# Fitting a minibinder to a flavin reductase family protein

A tryptophan on a strand of the target, a flavin reductase family protein from Sphingopyxis, offers its broad ring to the second helix of a 93-residue minibinder. The site also takes in a helical patch and loops rich in serine, glycine and arginine.

Target sequence: MEADVSSRLKQVLRYLPASVGIVTSYSLDGDEPVGLAMSAVMPMSLEPCSMAISINRSGSSYPSMISAGEFCLNLLDTDTYQFLEPFVGSRLREQRFGCDWQKHGKLWYIPNAPANIFCKIEKVVSYGTHDLVIGKVVELLTRPSSDLLCWADGSLGRFSRLQ

Starting binder sequence: GSILEAFDKALSKLSDEDSKEGLRKALGYLFYFALNNYDDDEDADEVEDLIEKIFDALEDAADSDGDEAEEIAEKIAELADDLEDALDRFLRR

Here is the predicted structure of the unmutated complex.
């Protein structure tokens, strides 16, 4: 085979639409927010209400998130997709959090995002380079959204109804 | 303004569809990197350098027009190809 399985899987995943979000947590002392952009998000169950995320253990936010034991998932739409820009590469890290964020306890969240999902970590399962982190939902905020964001075909897009 | 504003502005200055597609490809690789948690500077220096060059070129294109914008868009397309290659090498680590 000229292409290995991982290269072929990367191409096939272009056909798997994913949600787009920013997952936030906080530093060990609780004083500073941390976060990462993510498309590896799924609902886990409604009993208990839970979310799952796949997080790279080598990422800079991983130690803080595991130590904090909680995270907020901010789902994005076309009015909030600009929040992703400071998460593109490490050079803009100091611009990730600012006055356009708010706090719920120690967790920072995007107040105009269509959804903010506040989770306590209940289970962590290591596999390969990533941990599957399962969080029980303890609080929710929601708002009417603009067009929802999707990640598909190697690009950031918006959801359109068939009808 | 922001890089996303620069992208929208630069895109609006182009008439050539290949140039527009080059910009879209570059933006796609930028967000691919972000969404896959690749923020280890020690392992990603080449990728980070290309990202900076693309950001700078997008701002230049947003502040240009006509043939100049199309020329900068060609540069961005070349940087996007370089970024794709760098991302492929990075993922093999």

All structures here are computed, and every verdict on binding is a prediction from a modeled interface, not a measurement.

At the start, binder F31, Y32 and L35 meet that tryptophan, target W151. Binder helix 1 lies against target Y81, Q82 and E85, helix 3 follows the target loop around V88, and helix 4 reaches target K10. Mutations are always in the binder, and each mutant is built on the running best.

## The strand surface and its polar borders

The first mutant combines L35->W with D41->M and scores below the starting design. In helix 2, L35 rests on target A37, M38, S39 and W151. Tryptophan keeps only S39 and W151, and binder Y32 loses its own contact with W151, suggesting that the double ring fits awkwardly. Loop position 41 has no steady partner before or after.

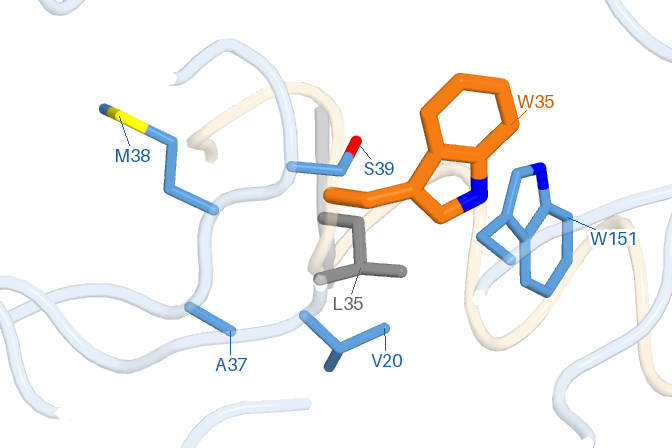
L35->W beside target A37, M38, S39 and W151, with the old side chain gray, the new one orange and target residues blue. Here and below, any dashes link polar atoms that lie close in one sampled model; a bond that most other predictions lack is treated as absent in the text.

D8->G with D88->A leaves predicted affinity about unchanged, and neither is kept. Position 8, in helix 1, makes no lasting target contact. Alanine at 88 removes the salt bridge from helix 4 to target K10, so that charge pair appears dispensable.

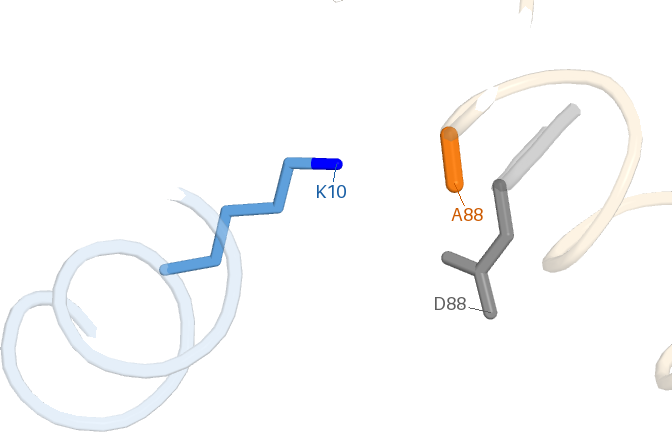
D88->A next to target K10.

Together, F31->M, L35->R and E52->D are expected to reduce affinity greatly. Binder F31 had covered target L84, V88, W151 and L156, with L35 also on W151, while E52 only grazed target R91. The mutant cannot be placed reliably, so its contacts are unknown. Removing a ring and adding a charge on a largely nonpolar surface is a plausible cause.

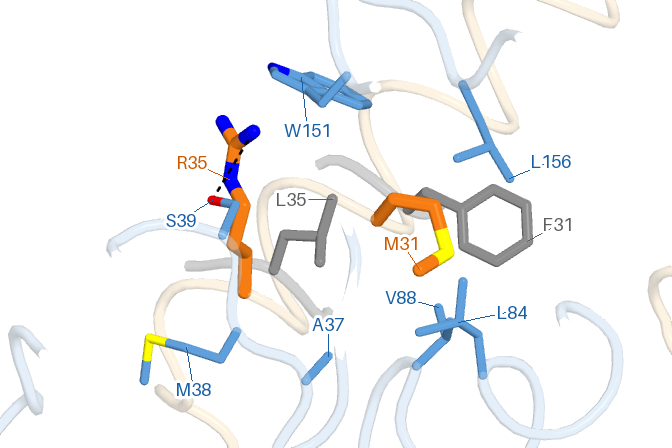
L35->R and F31->M with target M38, L84, V88, W151 and L156.

The mutant carrying D39->N, E48->K and L91->F scores far below the running best. Loop residue D39 trades hydrogen bonds to target S60 and a salt bridge to R93 for a bond to the target F87 backbone. In helix 3, lysine at 48 abandons target G89 and S90, while position 91 loses a faint touch on target K10. Acidic groups may suit this arginine-rich loop, though no mutation is isolated.

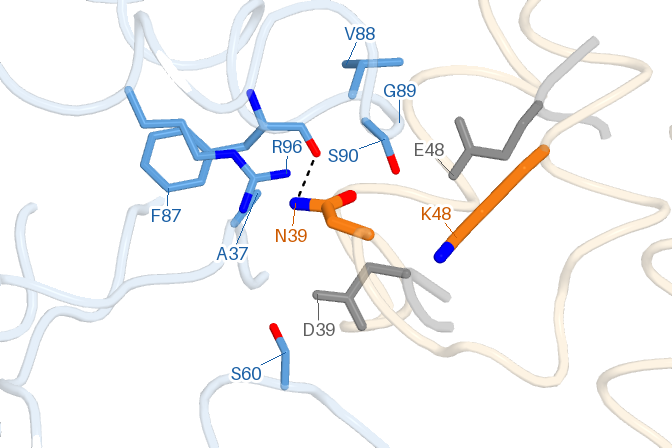
D39->N and E48->K near target S60, F87, G89 and S90.

## Around target Y81 and V88

With L4->F and F55->W, the design is expected to be a stronger binder, and it becomes the running best. In helix 1, phenylalanine keeps leucine's contacts with target Y81 and Q82 and extends to L156. In helix 3, F55 lay against target V88 alone, whereas tryptophan also spans E85, R91 and L92. Both larger side chains probably bury more surface, but the credit cannot be divided.

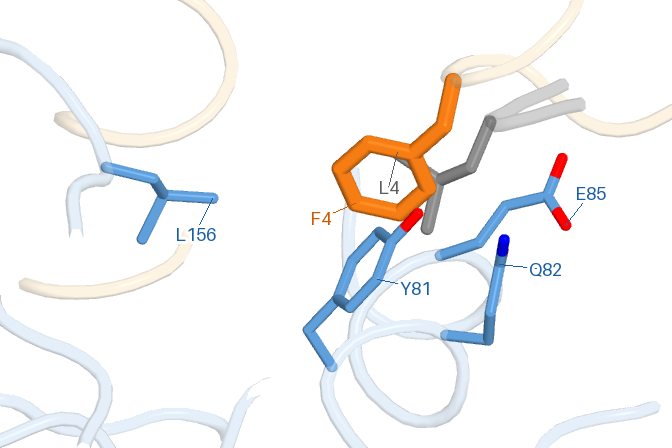
L4->F against target Y81, Q82, E85 and L156.

A34->Y on its own scores below the new running best. This helix 2 alanine sits against target V88. Tyrosine keeps that contact and adds packing and a hydrogen bond at target G89, but binder E48 loses its hold on G89 and the S90 backbone, and binder F31 leaves target L84. The ring seems to gain its contacts by displacing its neighbors.

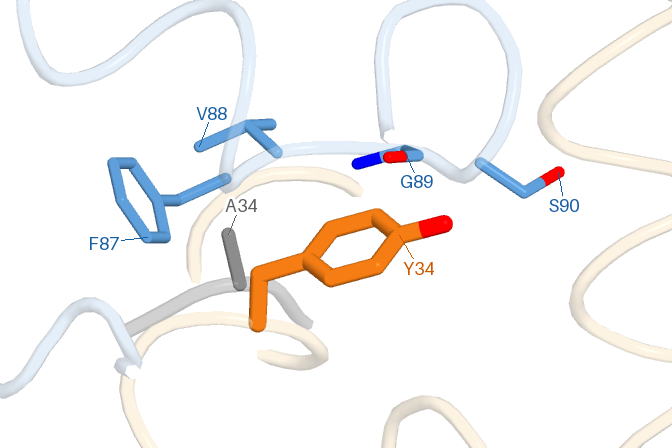
A34->Y beside target F87, V88, G89 and S90.

Pairing F4->Y with I51->L is expected to give a much weaker binder. Tyrosine only brushes target Y81 and E85, giving up the packing on Y81, Q82 and L156. Position 51, in helix 3, loses marginal contact with target V88 and G89. The added hydroxyl may be hard to accommodate, although L51 could also disturb the binder's own packing.

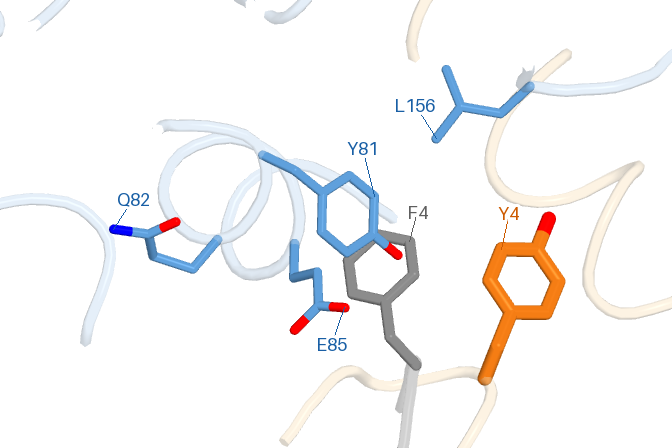
F4->Y with target Y81, Q82, E85 and L156.

The single mutation F4->P scores far below the running best. Proline retains target Y81 but no longer reaches Q82 or L156. Position 4 therefore matters in its own right, probably through the reach of its side chain, though proline may also reshape the start of the helix.

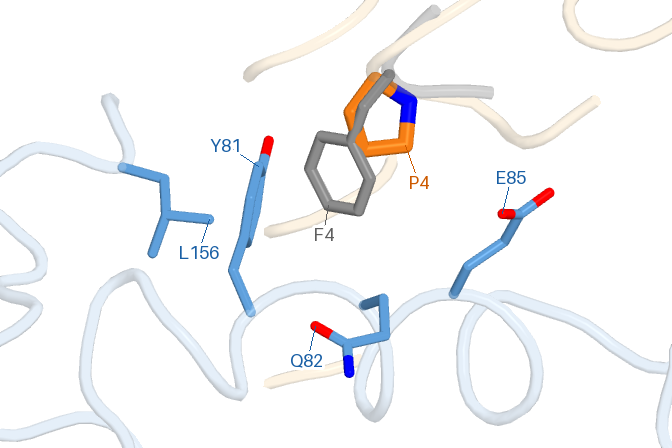
F4->P facing target Y81, Q82, E85 and L156.

Combining S2->Q, E48->R and W55->M is expected to reduce affinity sharply. In helix 1, Q2 gains a hydrogen bond from its backbone to target E85. Arginine at 48 loses the packing on target G89 and the bond to the S90 backbone, and methionine holds target R91 and L92 but releases E85 and V88. A positive charge at 48 again accompanies a large drop, perhaps because it cannot accept hydrogen bonds as glutamate does.

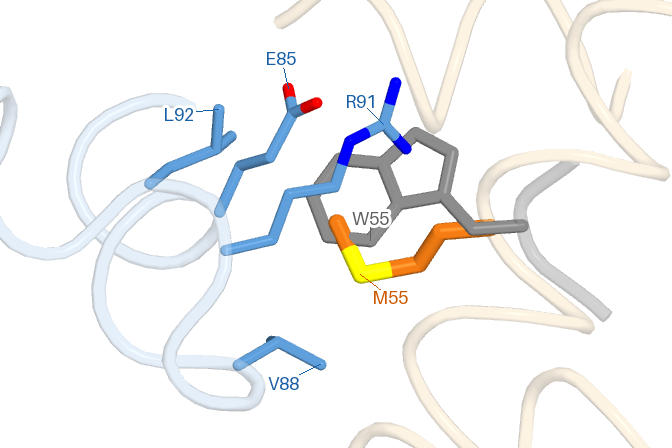
W55->M alongside target E85, V88, R91 and L92.

L30->M, W55->V and E59->Y together score about level with the running best, which stays in place. Methionine in helix 2 preserves the contact with target V88. Valine keeps only target R91, and the salt bridges from binder E52, D56 and E59 to that arginine all disappear. These losses do not explain the even result, but they suggest that neither W55 nor the bridges are essential.

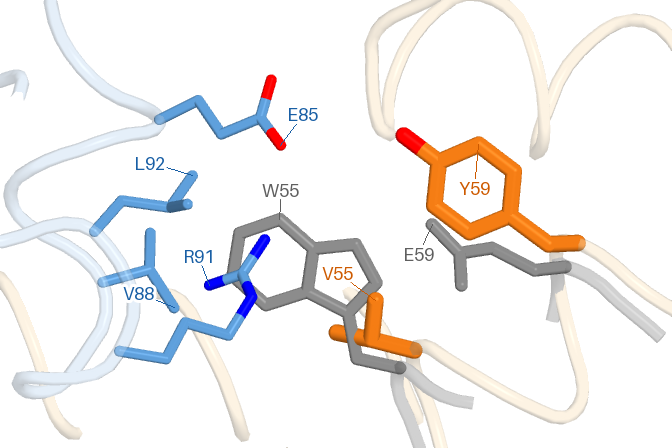
W55->V and E59->Y near target E85, V88, R91 and L92.

## The end of helix 2 and the loop beyond

A mutant with F4->N, A34->N and D40->E is expected to be a far weaker binder. Asparagine at 4 touches only target Y81, while N34 still meets target V88. In the loop, E40 keeps target S60 and R93 and adds a salt bridge to R96, which binder D39 loses. Given the proline result, losing the nonpolar ring at 4 is a likely contributor.

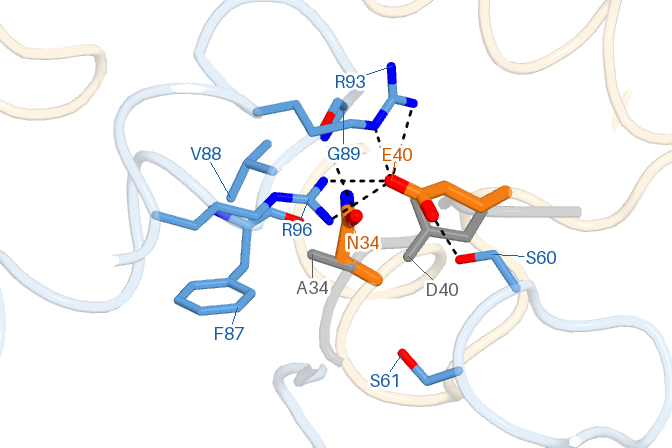
D40->E and A34->N with target S60, V88, R93 and R96.

A34->F, N37->Y and D40->W jointly score far below the running best. F34 adds contact with target G89, as tyrosine did. Binder N37 had nestled against target L36, I55 and N56, bonding to the N56 backbone, whereas Y37 merely skims the surface. W40 leans on target S90 and R93 without aspartate's hydrogen bond to S60 or salt bridge to R93. This much bulk seems ill suited to a region of short polar links.

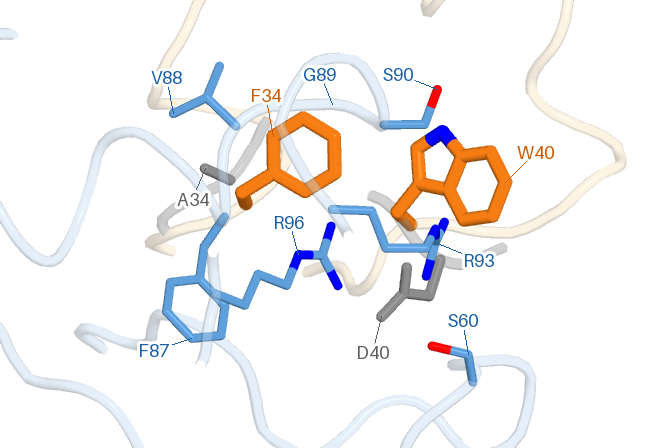
D40->W and A34->F among target S60, V88, G89, S90 and R93.

## Helix 1 at target E85

By itself, I3->Y is expected to reduce affinity substantially. The backbone at position 3 still bonds to target E85, but the side chain leaves E85 for R91 and L92. Meanwhile binder F4 loses target L156, and binder D40 loses its hydrogen bond to target S60. The long ring may shift how the whole binder sits.

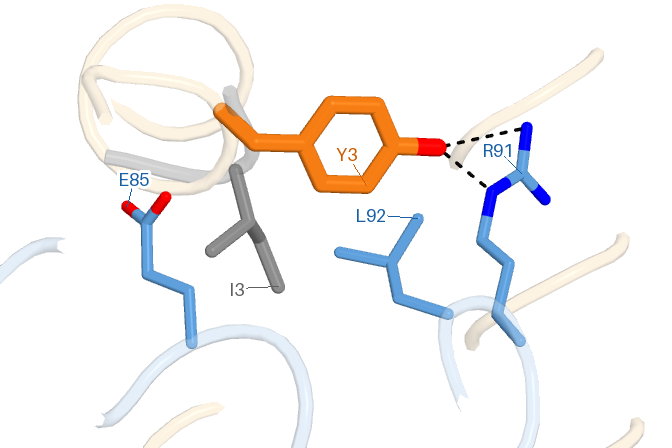
I3->Y beside target E85, R91 and L92.

The combination of I3->T, D41->N and E59->D scores far below the running best. Threonine keeps the contacts with target E85 and adds a hydrogen bond, N41 bonds to the backbone of target S58, and D59 still pairs with target R91, although binder E52 no longer does. These modest changes do not account for so large a drop.

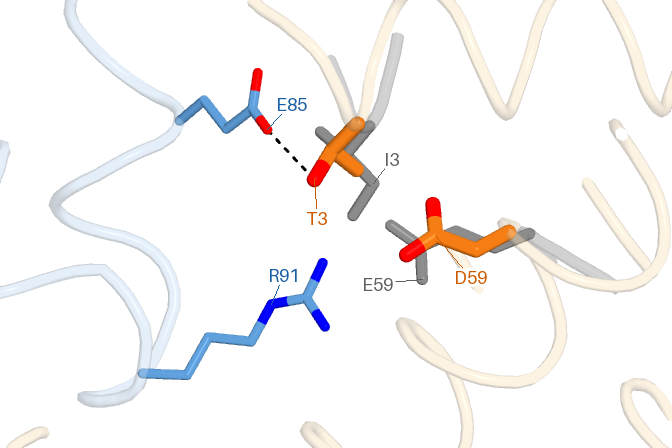
I3->T and E59->D with target E85 and R91.

I3->L plus E52->D makes little difference to predicted affinity and is not carried forward. Leucine stays on target E85 and also reaches V88, while D52 preserves the salt bridge to target R91. Binder N37 and Y38 lose contact with target N56, which may offset any gain.

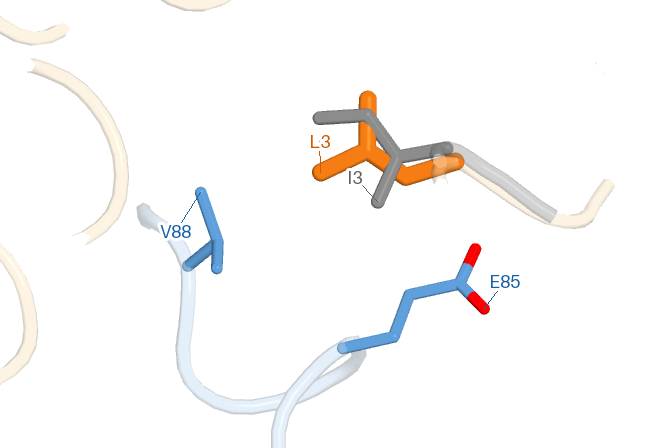
I3->L against target E85 and V88.

## The binder loop, helix 4 and the strand surface

Introducing N37->M, D88->N and R92->Q gives a score close to that of the running best, which is retained. Methionine keeps target L36 but lets go of I55 and N56. Helix 4 gives up its salt bridge to target K10 and its hydrogen bond to target S7. These links appear to contribute little, in keeping with the earlier alanine at 88.

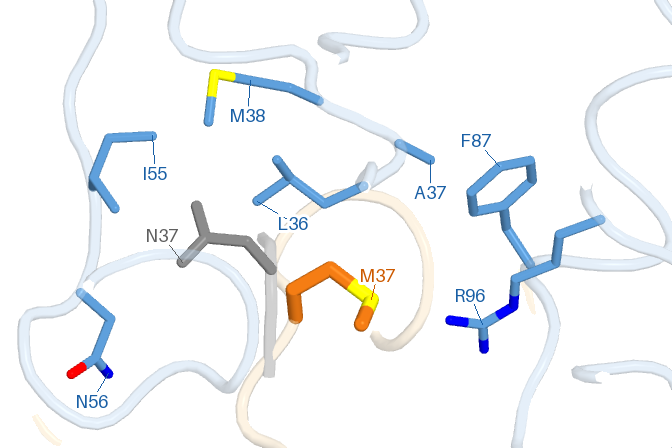
N37->M near target L36, A37, I55 and N56.

D41->M alone is expected to enhance affinity, and it joins the running best. Aspartate's hydrogen bond to target S58 gives way to packing on the same serine, possibly sparing the cost of stripping water from a charge. This mutation was also in the first mutant, so L35->W now looks like the cause of that decline, although the background differs.

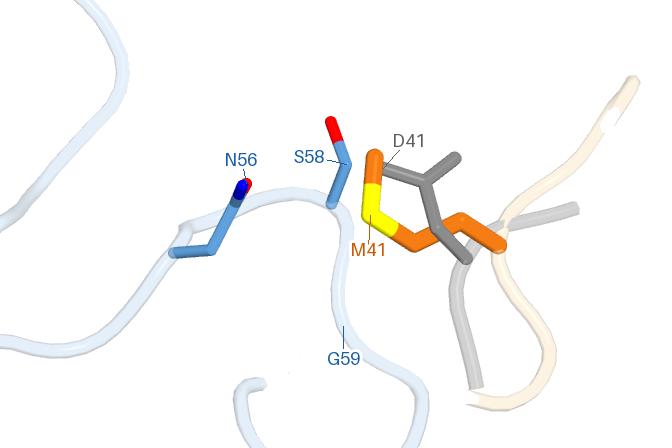
D41->M beside target N56, S58 and G59.

With I3->L, L35->F and L91->E, the mutant scores above the running best and replaces it. Leucine at 3 again adds target V88. F35 keeps target A37, M38 and W151 and spreads onto V20, S39, L84 and L156, while E91 forms a new salt bridge from helix 4 to target K10. A phenyl ring may fill this surface better than leucine or tryptophan, but its share of the gain is not isolated.

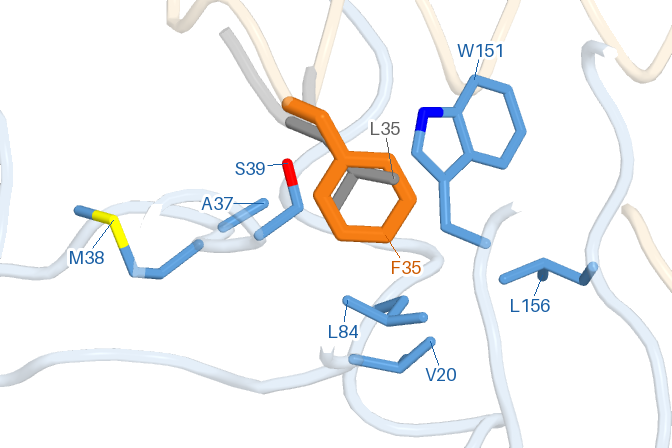
L35->F among target V20, A37, M38, S39, L84, W151 and L156.

## The whole interface

This last mutant is the best overall and is expected to be a much stronger binder than the start. It carries I3->L, L4->F, L35->F, D41->M, F55->W and L91->E.

Final binder sequence: GSLFEAFDKALSKLSDEDSKEGLRKALGYLFYFAFNNYDDMEDADEVEDLIEKIWDALEDAADSDGDEAEEIAEKIAELADDLEDALDRFERR

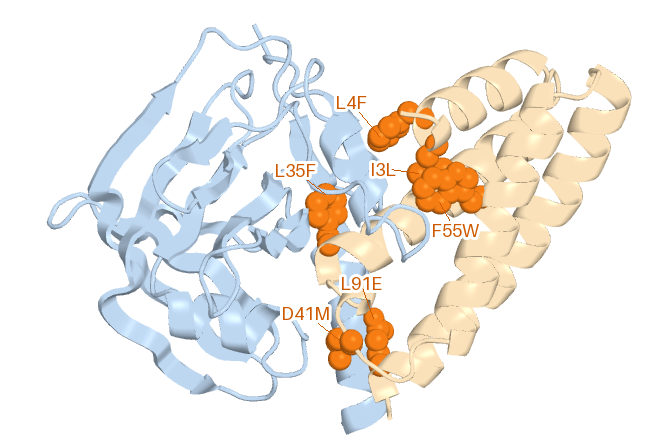
The final complex, with the target pale blue, the binder pale orange and side chains that differ from the start shown as orange spheres.

The predictions favor a nonpolar center, with phenylalanines at binder positions 31 and 35 covering target L84, W151 and L156, and another at position 4 linking target Y81 and Q82 to L156. Beside them, they favor leucine or isoleucine at 3 against target E85 and a small alanine at 34 against target V88. Tryptophan at 55 covers the loop around target R91, although a mutant with valine there holds its score.

At the border, the favored designs keep acidic side chains at binder 39, 40 and 48, facing the target's serines, backbone groups and arginines, and place methionine at 41 on target S58. Individual salt bridges to target K10 and R91 seem more negotiable. The clearest things to avoid are tyrosine at 3 or 34 and proline at 4. Combined mutants also argue against threonine at 3, polar groups at 4, other enlargements at 34, tryptophan or arginine at 35, large rings at 37 and 40, and a positive charge at 48.